# Tuning a minibinder against a helix-turn-helix protein

The target, a DNA-binding helix-turn-helix protein from Selenomonadaceae: MLEIYKRIRARREELGISQEELAKRMGYKSRSSINKIEKGENDIPQSKIVAFAQALRTTPEALMGWETSDTSPQSNTPSDPASILLDDEEIRTLARNGLENLPPEQQEKKKAQFKKIMSVVFDEDDDE

The starting design, a 92-residue minibinder with three helices: SFEKPIIRLFKRMKKEMKEIFEEGSEVHEMQREIRKFREEEREELRELIEEIREELDEEEARDYIQLLLMLYEFFLKYFKREFRKFLRRLAQ

Predicted structure:
Amino acid sequence: MLEIYKRIRARREELGISQEELAKRMGYKSRSSINKIEKGENDIPQSKIVAFAQALRTTPEALMGWETSDTSPQSNTPSDPASILLDDEEIRTLARNGLENLPPEQQEKKKAQFKKIMSVVFDEDDDE
Amino acid sequence: SFEKPIIRLFKRMKKEMKEIFEEGSEVHEMQREIRKFREEEREELRELIEEIREELDEEEARDYIQLLLMLYEFFLKYFKREFRKFLRRLAQ
Repeated sequence: MLEIYKRIRARREELGISQEELAKRMGYKSRSSINKIEKGENDIPQSKIVAFAQALRTTPEALMGWETSDTSPQSNTPSDPASILLDDEEIRTLARNGLENLPPEQQEKKKAQFKKIMSVVFDEDDDE
Repeated sequence: SFEKPIIRLFKRMKKEMKEIFEEGSEVHEMQREIRKFREEEREELRELIEEIREELDEEEARDYIQLLLMLYEFFLKYFKREFRKFLRRLAQ
């Protein structure tokens, strides 16, 4: 699938810059390199993705087509997980409300449980 | 209790994510694998949520589901950070 090449072209055109200008930003000698990349005739080394994102004023995630492909601005709300897990009213409500509907004692207990699990999952010392 | 199944799920997800970054050399292949990984994550999370609902009363099930959503939100941020770190290492 050649989706990254289409995304690069679309973003360049959205910014209103020429292939020559993008080539200049990337350090290529001519626009021919950009033209071939946008046509899918040349591949992009993984090492160049960050530079392309910077030149196109976007993120590597956006160029790769990952998403958070919701239409809203960069969102860190629980609604992102709910949109991934789909069509469940209880899940959407829990994601929207977070911990706020719990008594303070339960909020602290859940935060402690969360920290315990995070430590185990992301701590390389624990293998039980 | 569902604490151990939750830990196992996220440890597996972390391992699989790192393998995708280490194995791919071409952008389009890595892009395809990340999409497949995200689809598998959603299915596994959905299955675990259903198990939680079947085995626990409503209040306890909500507690675990809420915890799972908090962990998944953190994992998504961790994934983005690790991807950028991986790409920067390749650029050097």

Binder helix 1 and the early part of helix 3 meet a largely hydrophobic target surface around F114, I117, V121 and F122. Helices 2 and 3 cover target L85, I91 and L94, as well as P60, M64 and W66. The binder loop before helix 2 lies beside target residues D43 to Q46.

All structures and outcomes here are computed from models of the interface, and none is measured. Edits always refer to the binder, and the starting design serves as the current lead until a variant beats it.

## Step 1

Binder E3 pairs with target K116, R62 pairs with target E90, and L87 rests against target I49, V50 and P60. Is there any binding benefit from E3Y, R62L and L87D?

The prediction shows neither benefit nor harm, so the lead stays. Both salt bridges go, but Y3 hydrogen-bonds to target Q113, L62 still touches target L94, and D87 bonds to the backbone of target V50. The new contacts may offset the losses.

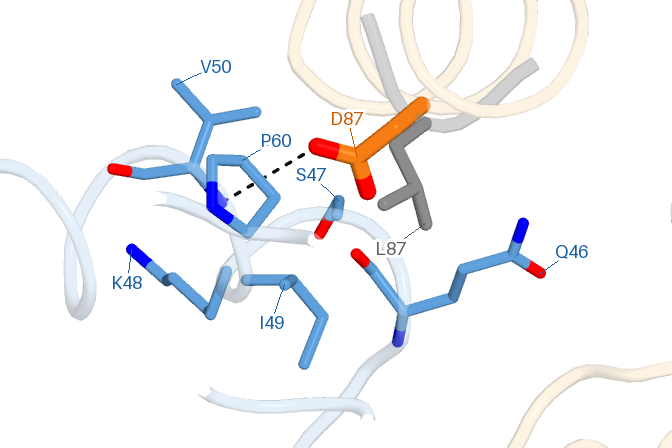
L87D beside target I49, V50 and P60, with the old side chain gray, the new one orange and the target's residues blue. These views use one predicted model apiece and draw its polar contacts as dashes; a bond that most other predictions lack is treated as absent in the text.

## Step 2

On helix 3, L67 meets target Q113, F114 and I117, L69 meets target I91 and A95, and F83 meets target P60, M64 and W66. Do L67V, L69V and F83D make the binder bind better?

No, predicted binding is worse and the edits are dropped. The model cannot place the binder reliably, so new contacts are unknown. Shortening two leucines and putting a charge against a hydrophobic patch could each contribute.

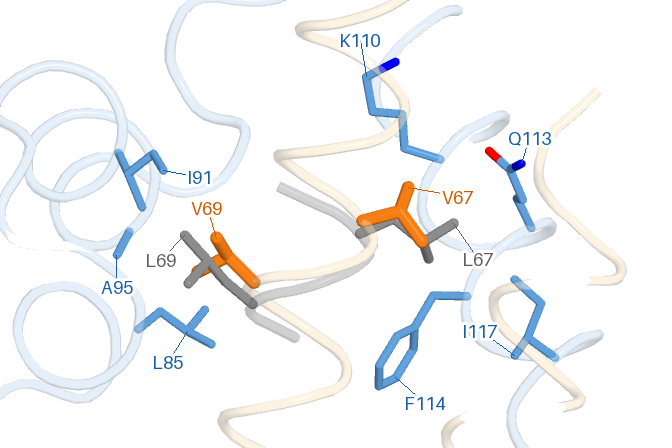
L69V and L67V with target I91, A95, F114 and I117.

## Step 3

Binder F21 has no consistent partner, R46 grazes target L85 and L86, L67 lies against target F114 and I117, and Y72 touches target P81. Does a variant with F21E, R46L, L67K and Y72V hold on as well as the lead?

No, it is predicted to hold far less well and is discarded. Its placement is uncertain. Burying a charged lysine at 67 is a plausible cause, though the other edits may share the blame.

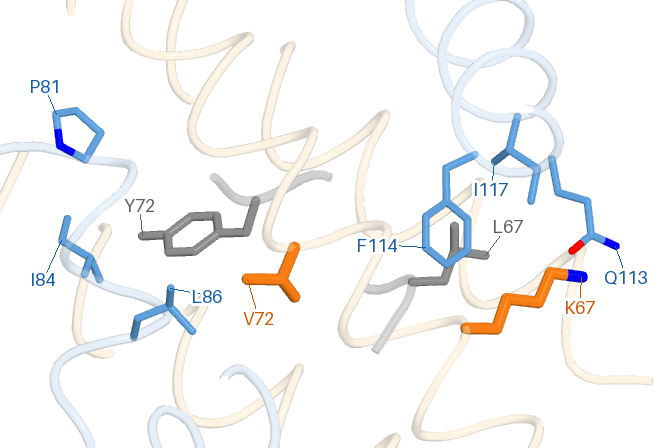
L67K and Y72V with target P81, F114 and I117.

## Step 4

Binder R46 and Y64 only brush the target, E73 touches target P81, and F83 covers target P60, M64 and W66. Does binding gain anything from R46I, Y64L, E73F and F83I?

Predicted binding is about the same, and the lead stands. I46 meets target L85, F73 meets target A82, and L64 has no lasting contact. Of the phenylalanine's partners, I83 keeps only target W66, suggesting that a smaller hydrophobic residue can serve here, at least in this combination.

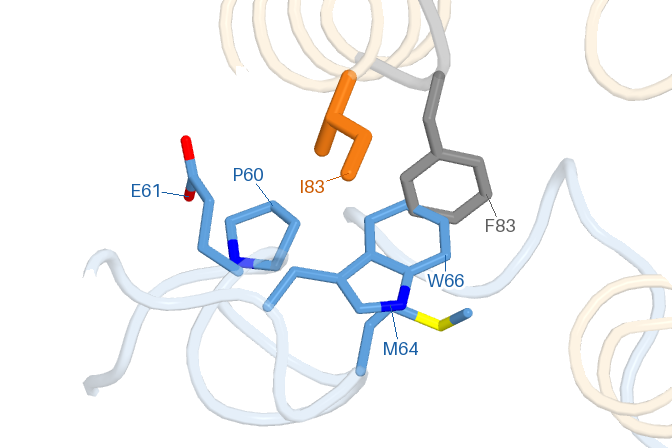
F83I with target P60, M64 and W66.

## Step 5

Binder F21 has no regular contact, V27 nestles among target I4, I44, Q46, I49 and M64, Q66 bonds to the backbone of target G98, and L71 touches target F114 and I117. Do F21Y, V27L, Q66R and L71F strengthen binding?

No, computed binding hardly moves, so none is kept. Y21 only skims the target. L27 loses target M64 but forms a backbone bond with target I44, R66 preserves the bond to G98, and F71 also reaches target M118. The larger side chains seem to fit without adding much.

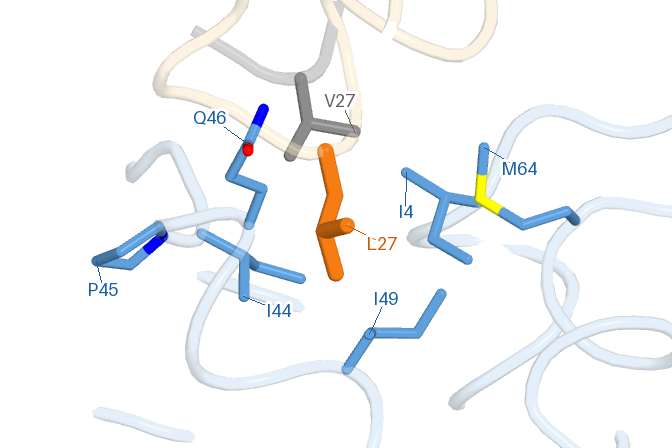
V27L with target I4, I44, Q46 and I49.

## Step 6

Binder M30 touches target Q46, R46 grazes target L85 and L86, and L90 touches target Q46 and S47. With M30L, R46E and L90Y, does the binder hold on as well?

Yes, about as well in the prediction, which leaves the lead unchanged. L30 adds target M64, E46 finds no stable partner, and Y90 keeps only target S47. Small gains and losses probably cancel.

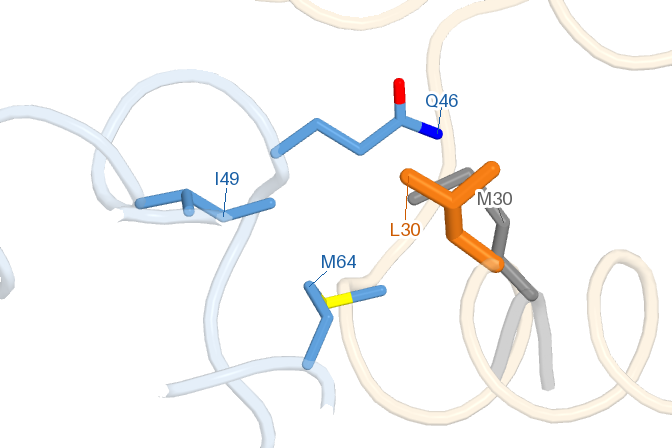
M30L with target Q46, I49 and M64.

## Step 7

Binder E26 sits near the like-charged target D43, I49 touches target I91, M70 meets target L99, K110 and F114, and K80 brushes target E61 and T68. Is there a benefit from E26P, I49K, M70L and K80H?

No benefit is predicted, and no harm, so the lead remains. P26 removes the charge clash and H80 reaches target W66, but K49 loses its contact and L70 retains only target F114. Lost hydrophobic contact may mask any relief at 26.

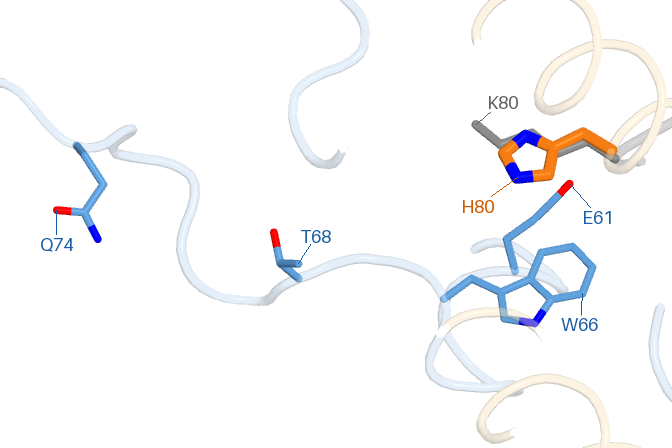
K80H with target E61, W66 and T68.

## Step 8

Binder M70 lies against target L99, K110 and F114, while F83 and L87 cover target I49, V50, P60, M64 and W66. Do M70I, F83Y and L87E improve binding?

No, the variant is predicted to bind worse and is set aside. With no dependable placement, the cause is unclear. Added polarity at neighboring 83 and 87 may hurt, but aspartate at 87 is tolerated in step 1, so charge there is not a sufficient explanation.

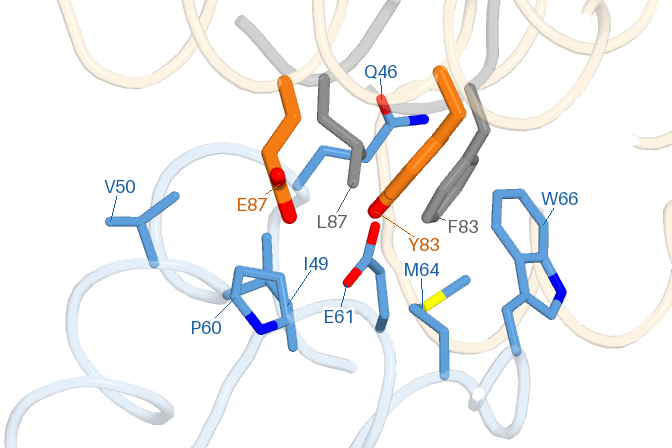
L87E and F83Y with target V50, P60, M64 and W66.

## Step 9

K15, on binder helix 1, makes no sustained contact with the target. Does the K15R variant hold on as well?

Yes, its modelled hold is about equal, and the lead stays. R15 also lacks a partner, although binder K14 gains a salt bridge to target E124. Exchanging positive residues outside the interface would be expected to matter little.

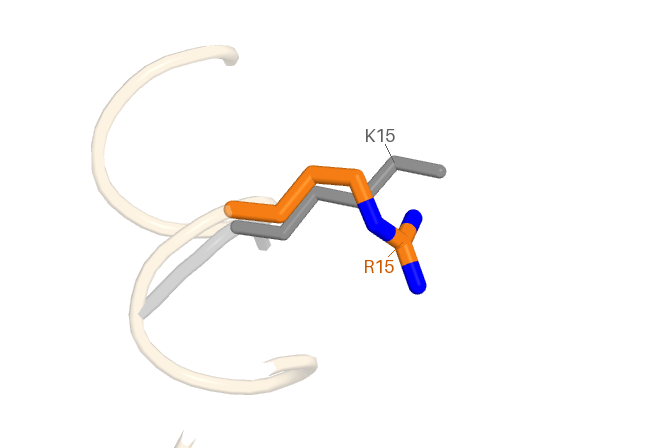
K15R, with no target residue close enough to be drawn.

## Step 10

Binder loop residue E26 puts a negative charge close to target D43. Does E26R bring any benefit?

Yes, a predicted benefit, and this variant becomes the current lead. R26 lies against target D43 and P45. Nearby, the backbones of binder S25 and V27 bond to target Q46 and D43, and binder H28 bonds to target E3. This edit comes alone, so it earns the credit. Replacing repulsion with a favorable charge probably lets the loop settle against the target.

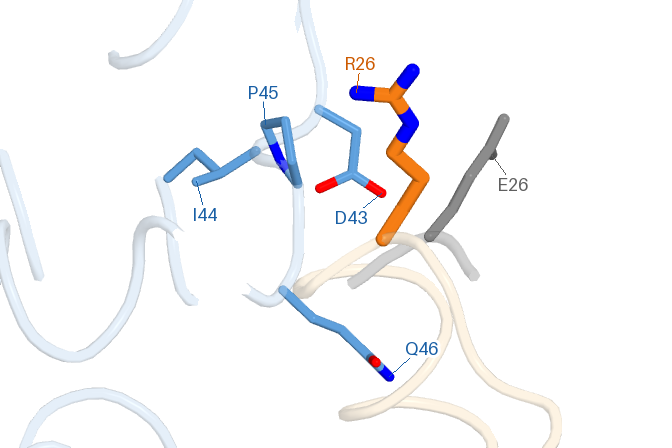
E26R with target D43, I44, P45 and Q46.

## Step 11

Binder S25 shares a backbone bond with target Q46, V27 touches target I4, I44, Q46 and I49, and K80 grazes target E61 and W66. Do S25T, V27A and K80R make it bind better?

Yes, predicted binding rises, and all three enter the current lead. T25 keeps the backbone bond. A27 touches less of the target but retains backbone bonds to target D43 and I44, while R80 settles against target E61. Backbone pairing may matter more than bulk at 27, and arginine suits an acidic neighbor, but the effects cannot be separated.

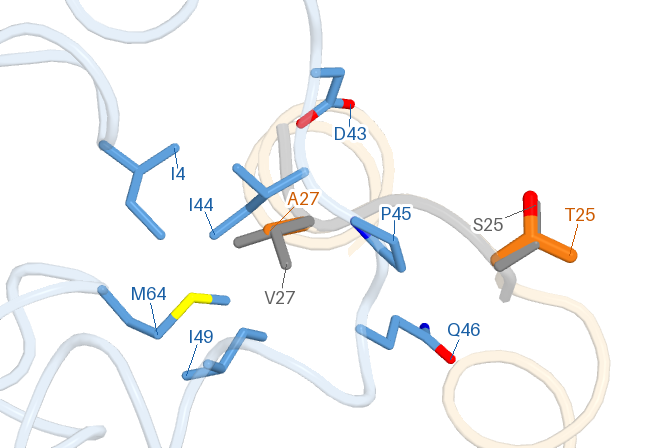
V27A and S25T with target D43, I44, Q46 and I49.

## Step 12

Binder F10 touches target V121, A27 touches target I44 and I49, F74 meets target F114, M118 and F122, and A91 brushes target S47 and V50. Is the hold as good with F10Y, A27L, F74W and A91G?

No, it is predicted to weaken, and the edits are dropped. Y10 and W74 keep their partners, and G91 loses touch. L27 reaches target I4 and Y5, while binder H28 loses target E3 and I4. Leucine may crowd the histidine, though it is tolerated in step 5 and the other edits could be responsible.

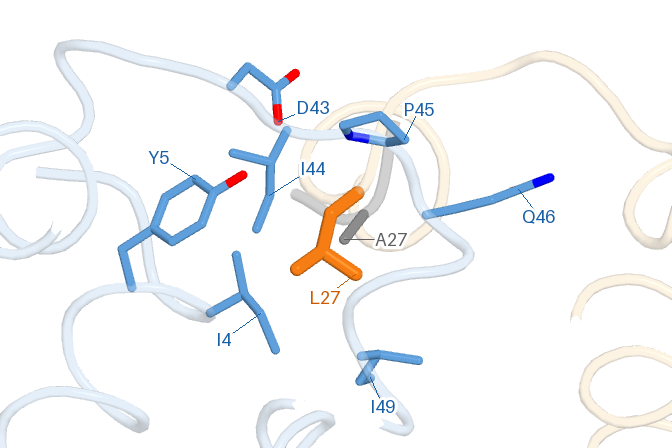
A27L with target I4, Y5, I44 and I49.

## Step 13

Binder T25 and E29 bond through their backbones to target Q46 and D43 respectively, while M30 and F86 touch target Q46. Does binding benefit from T25L, E29Q, M30L and F86H?

Yes, the prediction improves, making this the current lead. L25 and Q29 still make backbone bonds, L30 adds target M64, and H86 hydrogen-bonds to target Q46. A polar partner for Q46 and less negative charge near D43 may both help. No edit is isolated, and M30L also appears in the neutral step 6.

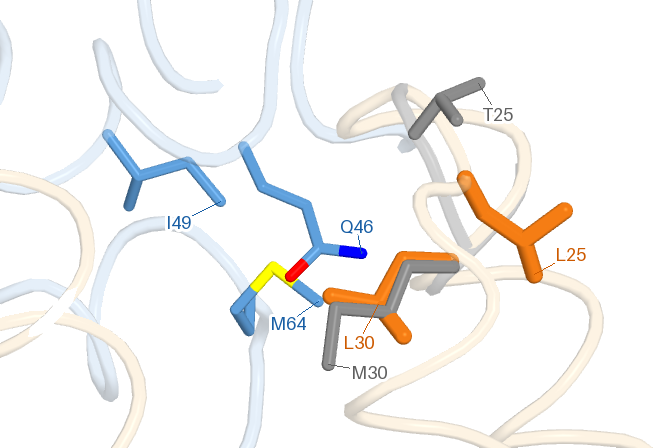
M30L and T25L with target Q46, I49 and M64.

## Step 14

Binder K14 hydrogen-bonds to the backbone of target V121 and lies against target F122. Does K14R make binding stronger?

No, computed binding falls, so lysine stays. R14 still touches F122 but loses the hydrogen bond. The charge is unchanged, which suggests that lysine's reach and compact tip fit this spot better.

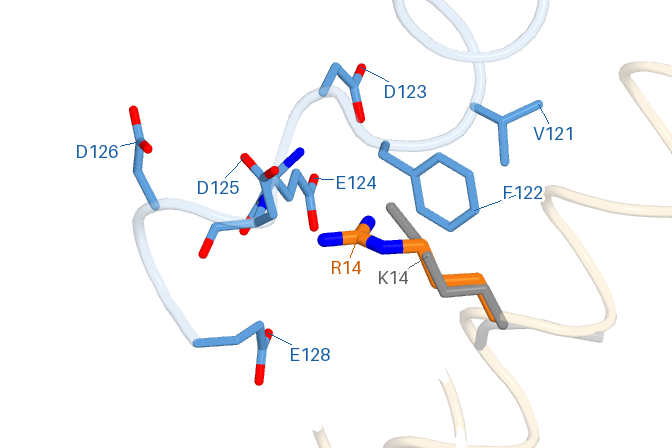
K14R with target V121, F122 and the acidic residues that follow.

## Step 15

Binder H28 hydrogen-bonds to target E3, touches target I4 and Y5, and bonds through its backbone to target D43. Does the H28Q variant hold on as well?

Yes, about equally in the model, so the lead keeps histidine. Q28 loses target E3 but preserves the other contacts, suggesting that the bond to E3 is dispensable.

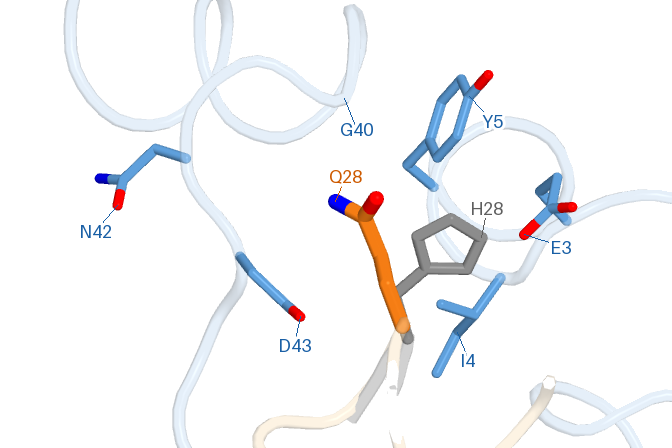
H28Q with target E3, I4, Y5 and D43.

## Step 16

R42, on binder helix 2, rests against target L85. Is anything gained from R42E?

No, it is a predicted liability and is not kept. E42 touches target I84 and L85, so local contacts do not explain the decline. Glutamate may be unwelcome near the acidic target stretch around D88, and the more distant binder H28 also loses contacts.

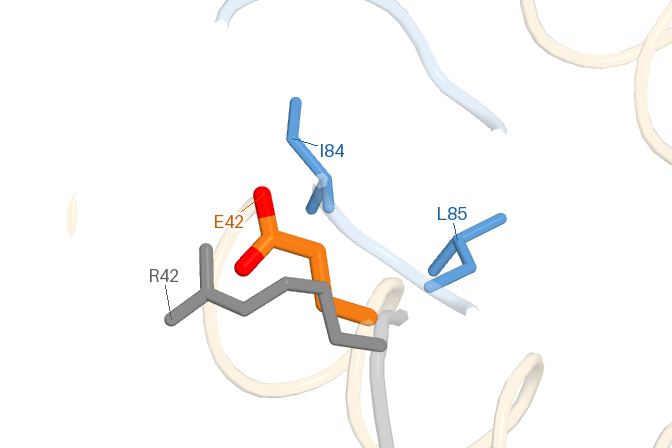
R42E with target I84 and L85.

## Step 17

Binder L25 bonds through its backbone to target Q46, L67 meets target Q113, F114 and I117, E73 has no steady partner, and A91 grazes target S47. Do L25H, L67N, E73W and A91T improve binding?

No, predicted binding drops, and the lead stands. H25 keeps the backbone bond, W73 touches target P73, and T91 meets target S47 and V50. N67 retains only target F114. A short polar residue probably suits this hydrophobic surface poorly, though the edit is not tested alone.

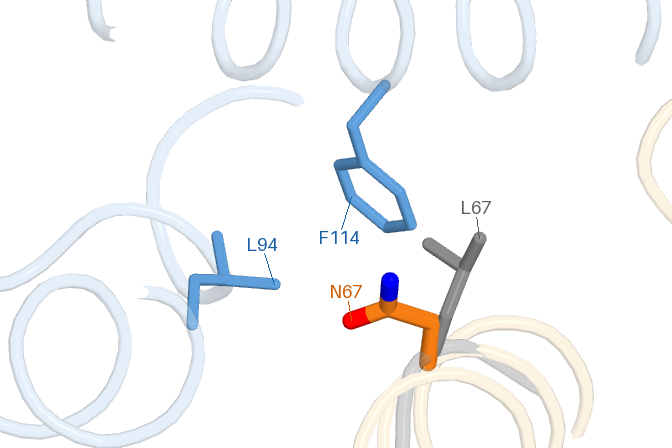
L67N with target L94 and F114, the old binder laid onto the new pose.

## The resulting design

The best design is the lead from step 13: SFEKPIIRLFKRMKKEMKEIFEEGLRAHQLQREIRKFREEEREELRELIEEIREELDEEEARDYIQLLLMLYEFFLKYFRREFRKHLRRLAQ

It differs from the start by S25L, E26R, V27A, E29Q, M30L, K80R and F86H. Its predicted binding is far better, and its interface is modelled with confidence.

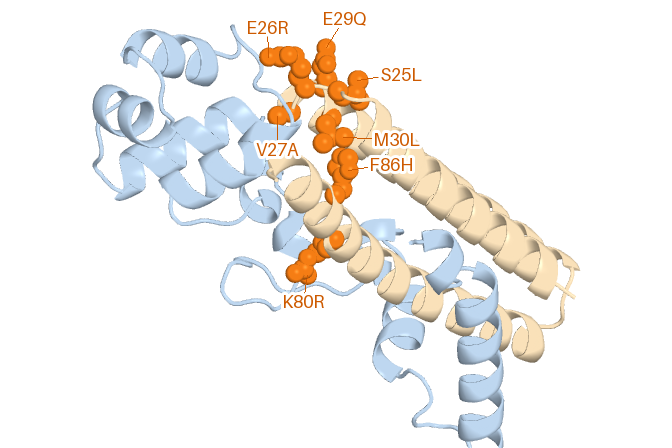
The whole final complex, with the target pale blue, the binder pale orange and the side chains that differ from the start as orange spheres.

## What this target wants

The predictions favor broad hydrophobic cover. Binder I7, F10, L67, M70, L71 and F74 coat the target surface from F114 to F122, L69 meets target I91 and A95, and F83 and L87 cover the patch around target P60. Every variant replacing L67 fares worse, though always alongside other edits.

Near target D43 to Q46, they favor backbone hydrogen bonds from binder positions 25 to 29, with arginine rather than glutamate at 26. Alanine at 27, glutamine at 29, leucine at 30, arginine at 80 and histidine at 86 are supported only as parts of combinations. Position 28 accepts histidine or glutamine.

The clearest things to avoid, by these predictions, are glutamate at binder position 26 or 42 and arginine in place of binder K14, whose lysine bonds to the target backbone.